# Mutating an antibody against an integrase arm-type DNA-binding domain

The antibody covers a patch of strands and neighbouring loops on an integrase arm-type DNA-binding domain-containing protein from Enterobacteriaceae. The strands display several basic side chains, while the loops offer proline, alanines and threonines. All structures and outcomes here are predictions from a structural model and remain untested by experiment.

Target sequence: MAVLTPPLSASEVQKAKPAAKDYELFDGQGLTLFVRTTGKKIWRFRYKRPGSTTRTTITLGYYPVMSLASARTLHAEKLALLVQGG

Starting Fv: VH: QVQLVESGGGLVQPGRSLRLSCAASGFTFSDYWMHWVRQVPGKGLEWVSGIFLDGSSTVYADFVKGRFTIARDNAKNSLFLQMNSLRAEDTALYYCAKFPYYSGNPDYYSSVWGQGTTVTVSS VL: AIQMTQSPSSLSASVGDRVTITCRTSQTEYPEINWYQQKPGKAPKLLIYDVSNLASGVPSRFSGSGYGTDFTLTISSLQPEDFATYFCQQEDNGDSAFGQGTKVEIK

The predicted pose of the binder on its target:
């Protein structure tokens, strides 16, 4: 089933507040913003390796040094490598 | 002026209870996790408990779980530690503390500690 | 629970020396490491937050670094006022832990 949530806005990323537990916000195609209870925000890419039934998560970078736009650029590069057989 | 002031320490017998208080001023108390940290004189720092911004979540060190209860009253800028079933090893200086918090405002990256209140548990 | 192992437990150094204190954490992902200085009879003072960020008003001779599970506080040129005990701290989901402390004595 495809993810139905809309993409994040830069404002949503900036304004995301910590909760009592770590949580994720979703931008689509496995790109997430991981929000720590301390307020630290981490870009992650969650995907399945070819032939695997389990998801793998990798860290792309840290907000705000890595902007939403920069995170999307790196995500697109990683996704392209996965399609090529990575 | 940013300040935390602890009170309620004292000498108590093992098995008894004591309630610590911490008064906060000079910052927006309800924006932060608040914590209790203890220290035996000449020894290291030992984290005791933490409480989320609105009080909806609490976390405890294993050695106090089931005996201590952390609470906060954001309307009064106050933090509390209810200490039940006290033991000799609970003897320490107890600090109220705010740790760094990463919310995009540089003032949130500070850490604030009180002077501590002494708890002595002795027969 | 987070476990922090700090070393050395104490050291002696001369004014001007480079001092390195190491902290190892049991937490494997996104450790948020803070460093504190504590002088006798005083509350701890924040030096470094989130691994490598210098806290306001802290001299630039203090720096933090690390990755994975290993983190370091460095004093590039030890000064007489740096005689103190130093602690690392990690936070995770409201949980926290401190290292055992490193007492720095000046020869």
């Amino acid at each position: 089933m495809a993810v139905l949530t809309p993409p994040l806005s830069a404002s949503e990323v900036q304004k995301a507040k910590p909760a009592a537990k770590d949580y994720e916000l979703f931008d689509g195609q496995g790109l997430t913003l991981f929000v720590r209870t301390t307020g630290k925000k981490i870009w992650r890419f969650r995907y399945k390796r070819p032939g695997s039934t389990t998801r793998t998560t990798i860290t792309l970078g840290y907000y705000p040094v890595m902007s939403l736009a920069s995170a999307r650029t790196l995500h697109a590069e990683k996704l392209a490598l996965l399609v090529q057989g990575g | 002026q940013v300040q935390l002031v602890e009170s309620g320490g004292g000498l108590v017998q093992p098995g008894r209870s004591l309630r610590l208080s911490c008064a906060a001023s000079g910052f927006t108390f309800s924006d932060y996790w608040m914590h209790w940290v203890r220290q035996v004189p000449g020894k290291g720092l030992e984290w005791v408990s933490g409480i989320f911004l609105d009080g909806s979540s609490t976390v405890y060190a294993d050695f106090v779980k089931g005996r201590f209860t952390i609470a906060r009253d954001n309307a009064k800028n106050s933090l509390f530690l209810q200490m039940n079933s006290l033991r000799a090893e609970d003897t320490a200086l107890y600090y109220c503390a705010k740790f760094p918090y990463y919310s995009g405002n540089p003032d949130y990256y500070s850490s604030v500690w009180g002077q501590g209140t002494t708890v002595t548990v002795s027969s | 629970a987070i476990q922090m192992t700090q070393s050395p437990s104490s050291l002696s150094a001369s004014v001007g020396d480079r001092v390195t204190i190491t902290c190892r954490t049991s937490q494997t992902e996104y450790p948020e490491i803070n460093w504190y200085q504590q002088k006798p009879g005083k509350a701890p003072k924040l030096l470094i937050y989130d691994v490598s960020n210098l806290a306001s008003g802290v001299p630039s001779r203090f720096s933090g670094s690390g990755y994975g599970t290993d983190f370091t506080l460095t004093i590039s040129s030890l000064q007489p006022e740096d005689f103190a005990t130093y602690f690392c701290q990690q936070e995770d989901n409201g949980d926290s832990a401190f290292g055992q402390g490193t007492k720095v004595e000046i020869k």

Antibody residues are marked HC (heavy chain) or LC (light chain) and numbered sequentially along each chain. Initially, the HC rests on the target's P18–A20 loop and T37–T38 turn, while the LC faces target R36, K40 and R44. Each mutant is compared with the parent, the best design so far.

## LC N93→G

This mutation is predicted to be harmless. In CDR-L3, LC N93 hydrogen-bonds to the backbone of target D22 and, through its own backbone, to target T37. Glycine only grazes target R36 and T37, so those bonds appear dispensable here. With no gain, the parent stays.

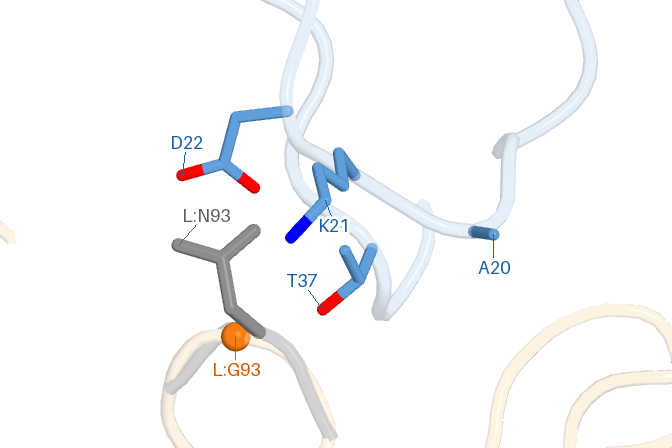
LC N93→G near target A20, K21, D22 and T37, with the old side chain in gray, the new residue in orange and the target in blue. Only one of the repeated predictions is pictured each time, with dashes for its possible hydrogen bonds; the text goes by what most predictions agree on, which may be fewer bonds.

## LC E32→R and LC N93→P

The pair is predicted to impair binding severely, and the mutant has no reliable pose. LC E32 in CDR-L1 normally forms a salt bridge with target R36 and a hydrogen bond with target T38. Arginine would put positive charge beside target R36 and K40, while proline constrains the CDR-L3 backbone. Either could be responsible, and neither is kept.

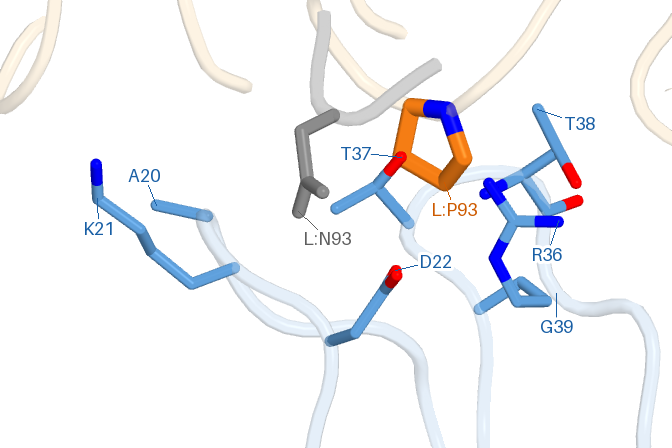
LC N93→P, overlaid on the parent's pose, near target D22 and R36–G39.

## HC L53→Y and LC E29→Q

The modelled interface improves, and this mutant becomes the parent. In CDR-H2, HC Y53 brushes target P18, where leucine had no steady contact. LC Q29 in CDR-L1 stays lightly in touch with target R36 but no longer with R44. HC W33 also loses its packing on target T37. These small shifts do not explain the gain.

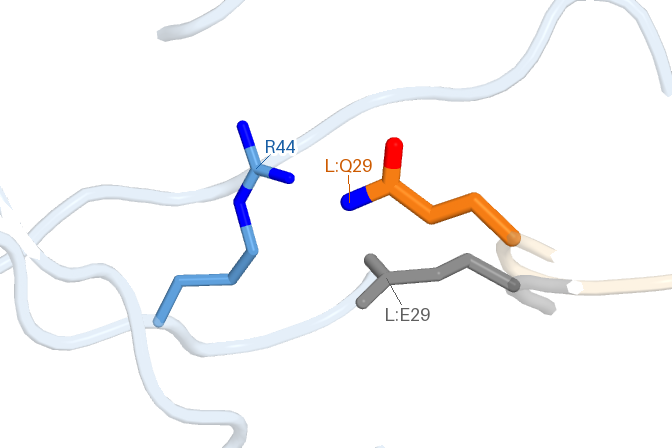
LC E29→Q beside target R44.

## LC N93→Y

Tyrosine is predicted to be very harmful and is discarded. The parent's asparagine hydrogen-bonds to target D22 and T37, whereas the mutant cannot be placed with confidence. Since glycine was tolerated, the ring's bulk is a likelier cause than the missing bonds.

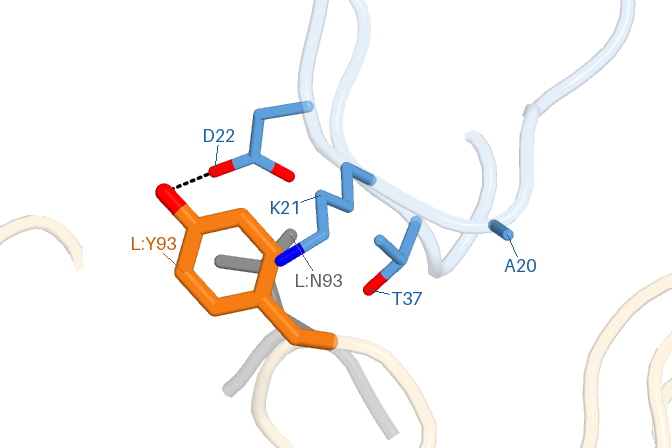
LC N93→Y near target A20–D22 and T37.

## HC F52→W and LC E91→N

With these mutations the modelled interface deteriorates, so the parent stands. HC F52 in CDR-H2 lies against target A19 and A20, and tryptophan extends that contact to P18. In CDR-L3, LC E91 packs against target T38, but the shorter asparagine has no steady contact. That loss may outweigh the added surface, though the two effects cannot be separated.

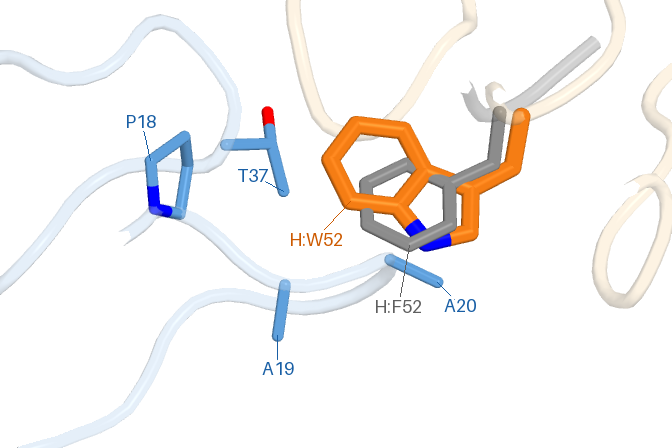
HC F52→W beside target P18–A20 and T37.

## HC F52→T and LC D92→Y

This combination is predicted to impair binding and is dropped. The small HC T52 keeps target A20 but loses A19. In CDR-L3, LC Y92 removes a like-charge encounter with target D22, but also the salt bridge to R36. LC Y30 rearranges too, exchanging its hydrogen bond to target T59 for one to R44. Lost packing and lost charge pairing may both contribute.

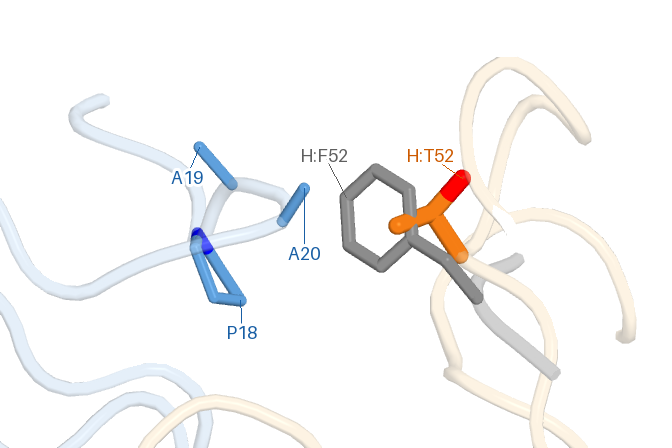
HC F52→T beside target P18–A20.

## LC Y30→D

Aspartate is predicted to improve binding and is carried forward. The CDR-L1 tyrosine packs against target F34, I42 and R44. Its replacement gives up F34 but forms a salt bridge with R44 and a hydrogen bond with target Y62, keeping the bonds to target T59 and R36. A carboxylate probably suits this cluster of one positive charge and two hydroxyls better than a ring does.

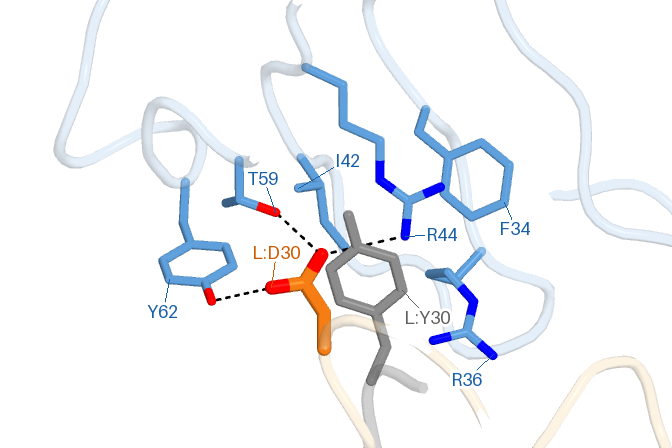
LC Y30→D among target F34, R36, I42, R44, T59 and Y62.

## HC Y32→F and LC E91→L

Together these are predicted to be helpful, and both enter the parent. HC position 32 in CDR-H1 has no steady target contact with either ring. LC L91 packs against target T38, as glutamate did. Leucine may be the better neighbour for threonine's methyl group, but this mutant alone cannot assign the credit.

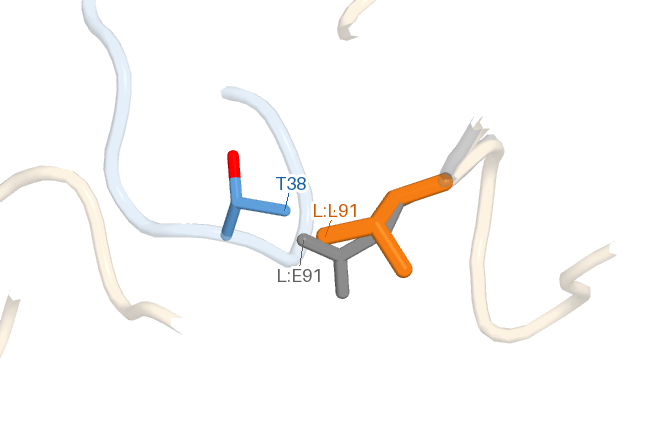
LC E91→L beside target T38.

## HC F52→I and HC S57→Y

The modelled interface deteriorates sharply, and both CDR-H2 mutations are rejected. HC I52 still covers target A19 and A20. HC Y57 packs against target A20 and K21, where serine only grazed A20, and HC Y53 gains a hydrogen bond to the backbone of target P18. The contacts do not account for the decline, a reminder that more of them need not mean a better fit.

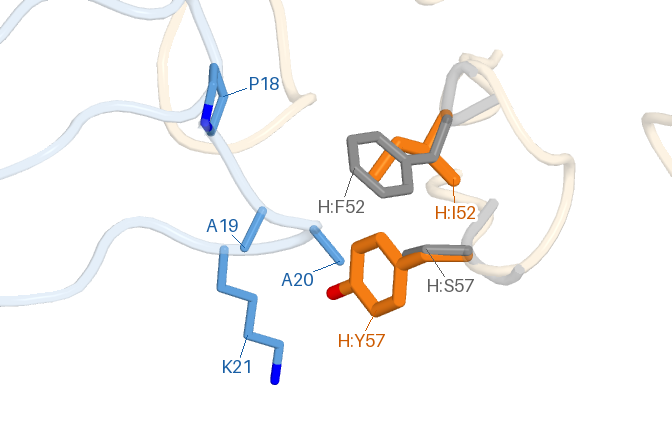
HC F52→I and HC S57→Y along target P18–K21.

## HC S57→A

Alanine is predicted to be harmless, leaving the parent unchanged. Like serine, it just reaches target A20, so the hydroxyl seems unimportant. Elsewhere, LC N93 gains a backbone hydrogen bond to target T37, with no evident benefit.

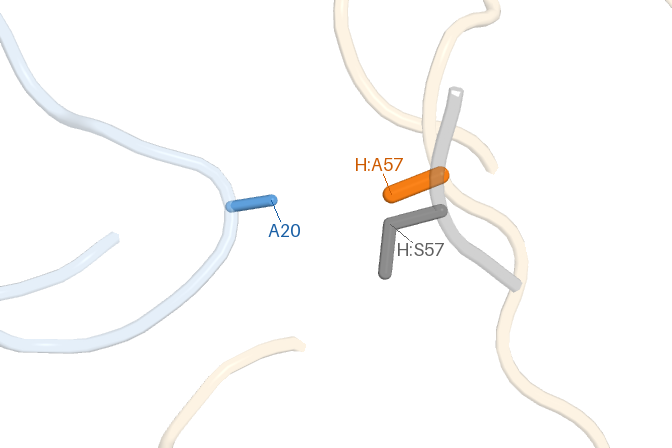
HC S57→A beside target A20.

## LC N93→H

Histidine is predicted to impair binding greatly and is not retained. In this parent, asparagine packs against target K21 and D22 and bonds to the D22 backbone. Histidine still packs and hydrogen-bonds with D22, but loses K21 and the backbone bond. Taken with glycine and tyrosine, this suggests a site with little room for a ring.

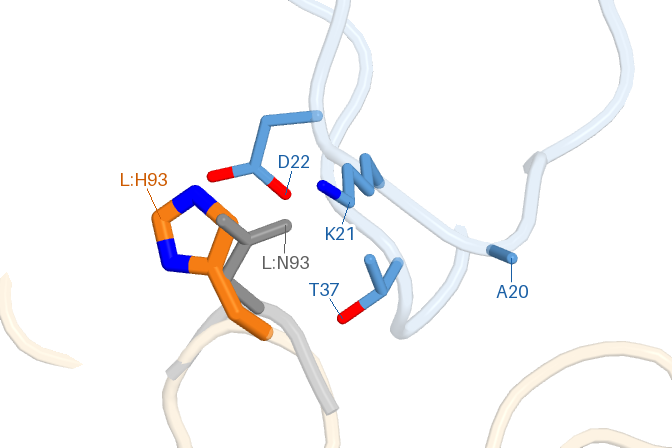
LC N93→H near target A20–D22 and T37.

## LC Q29→E and LC D95→S

The modelled interface neither improves nor deteriorates appreciably, so the parent remains. LC Q29 by now packs against target R44 and bonds to the backbone of target T57, whereas glutamate only skims target R36 and R44. LC position 95 in CDR-L3 has no steady contact either way. Unless the mutations offset each other, neither matters much.

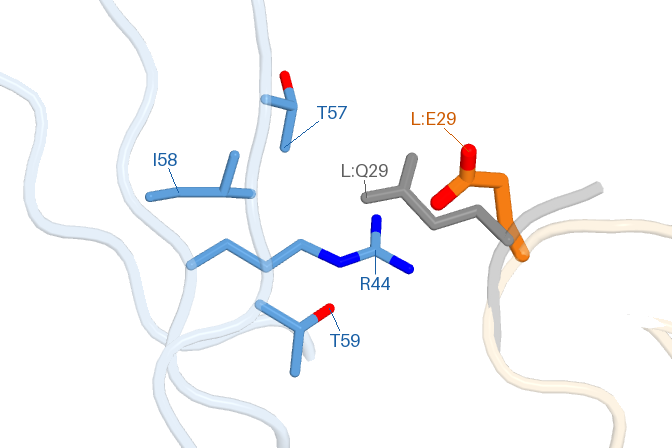
LC Q29→E near target R44 and T57–T59.

## HC Y53→I and HC S103→G

These mutations are predicted to improve binding and are adopted. HC I53 gives up a faint contact with target P18. In CDR-H3, HC G103 loses serine's packing and hydrogen bond with target G39, and HC Y102 stops packing on target T38. Such losses do not explain a gain. Glycine might let the loop relax, but that is conjecture.

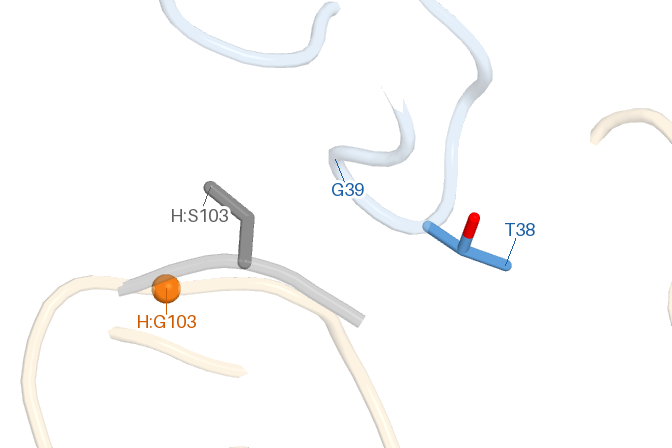
HC S103→G near target T38 and G39.

## LC L91→E

Restoring glutamate is predicted to be harmful, so leucine stays. Both pack against target T38, and the mutant even recovers contacts between HC Y102 and T38 and between LC E32 and target R36. This single reversion supports a contribution from leucine to the earlier paired gain, probably because sheltering a charge without a partner is costly.

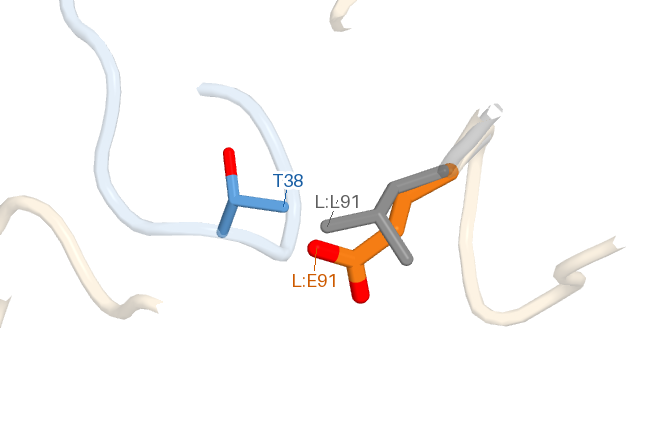
LC L91→E beside target T38.

## HC W33→I

The modelled interface deteriorates drastically, leaving no trustworthy pose, and tryptophan is kept. In CDR-H1, HC W33 packs against target A20 and T37 and hydrogen-bonds to the T37 backbone. Isoleucine has neither the indole's breadth nor its NH donor, so it probably cannot bridge the two loops.

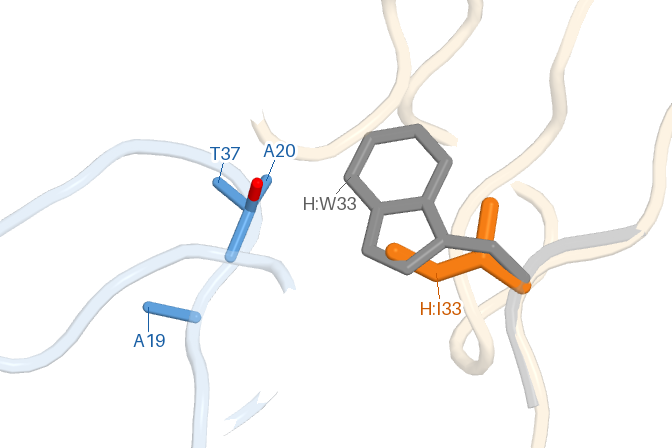
HC W33→I, overlaid on the parent's pose, near target A19, A20 and T37.

## What the target wants from a binder

The best design carries HC Y32→F, L53→I and S103→G, with LC E29→Q, Y30→D and E91→L. It is predicted to bind far better than the starting antibody, with a confidently modelled interface.

Final Fv: VH: QVQLVESGGGLVQPGRSLRLSCAASGFTFSDFWMHWVRQVPGKGLEWVSGIFIDGSSTVYADFVKGRFTIARDNAKNSLFLQMNSLRAEDTALYYCAKFPYYGGNPDYYSSVWGQGTTVTVSS VL: AIQMTQSPSSLSASVGDRVTITCRTSQTQDPEINWYQQKPGKAPKLLIYDVSNLASGVPSRFSGSGYGTDFTLTISSLQPEDFATYFCQQLDNGDSAFGQGTKVEIK

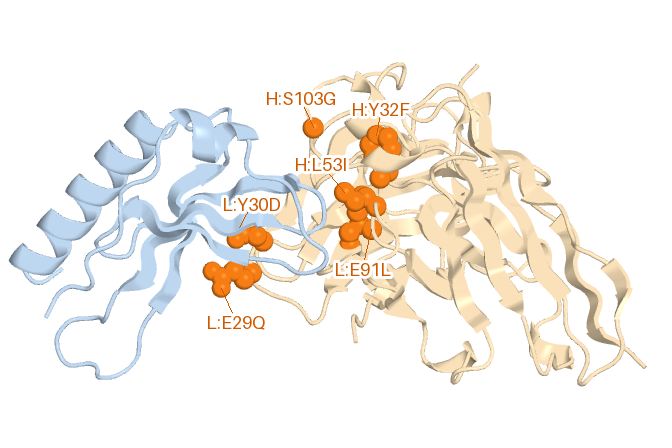
The final complex, with the target in pale blue, the antibody in pale orange and side chains that differ from the start as orange spheres.

The predictions favor acidic side chains facing the basic strands. LC D30 pairs with target R44 and bonds to T59 and Y62, LC E32 and D92 pair with target R36, and LC D50 pairs with target K40. Of these, only LC D30 is supported by a single mutation.

Against the loops, the predictions favor aromatic and nonpolar residues. HC W33 spans target A20 and T37, HC F52 covers target A19 and A20, and HC Y101 and LC L91 pack against target T38. HC Y102 adds a backbone-to-backbone bond with T38. LC position 93 does best with asparagine or glycine, and HC position 57 accepts serine or alanine.

They argue against rings at LC 93, glutamate at LC 91 and trading HC W33 for a smaller aliphatic residue. Replacing HC F52, LC E32 or LC D92, or enlarging HC S57, also looks risky, although those changes were only tried in pairs.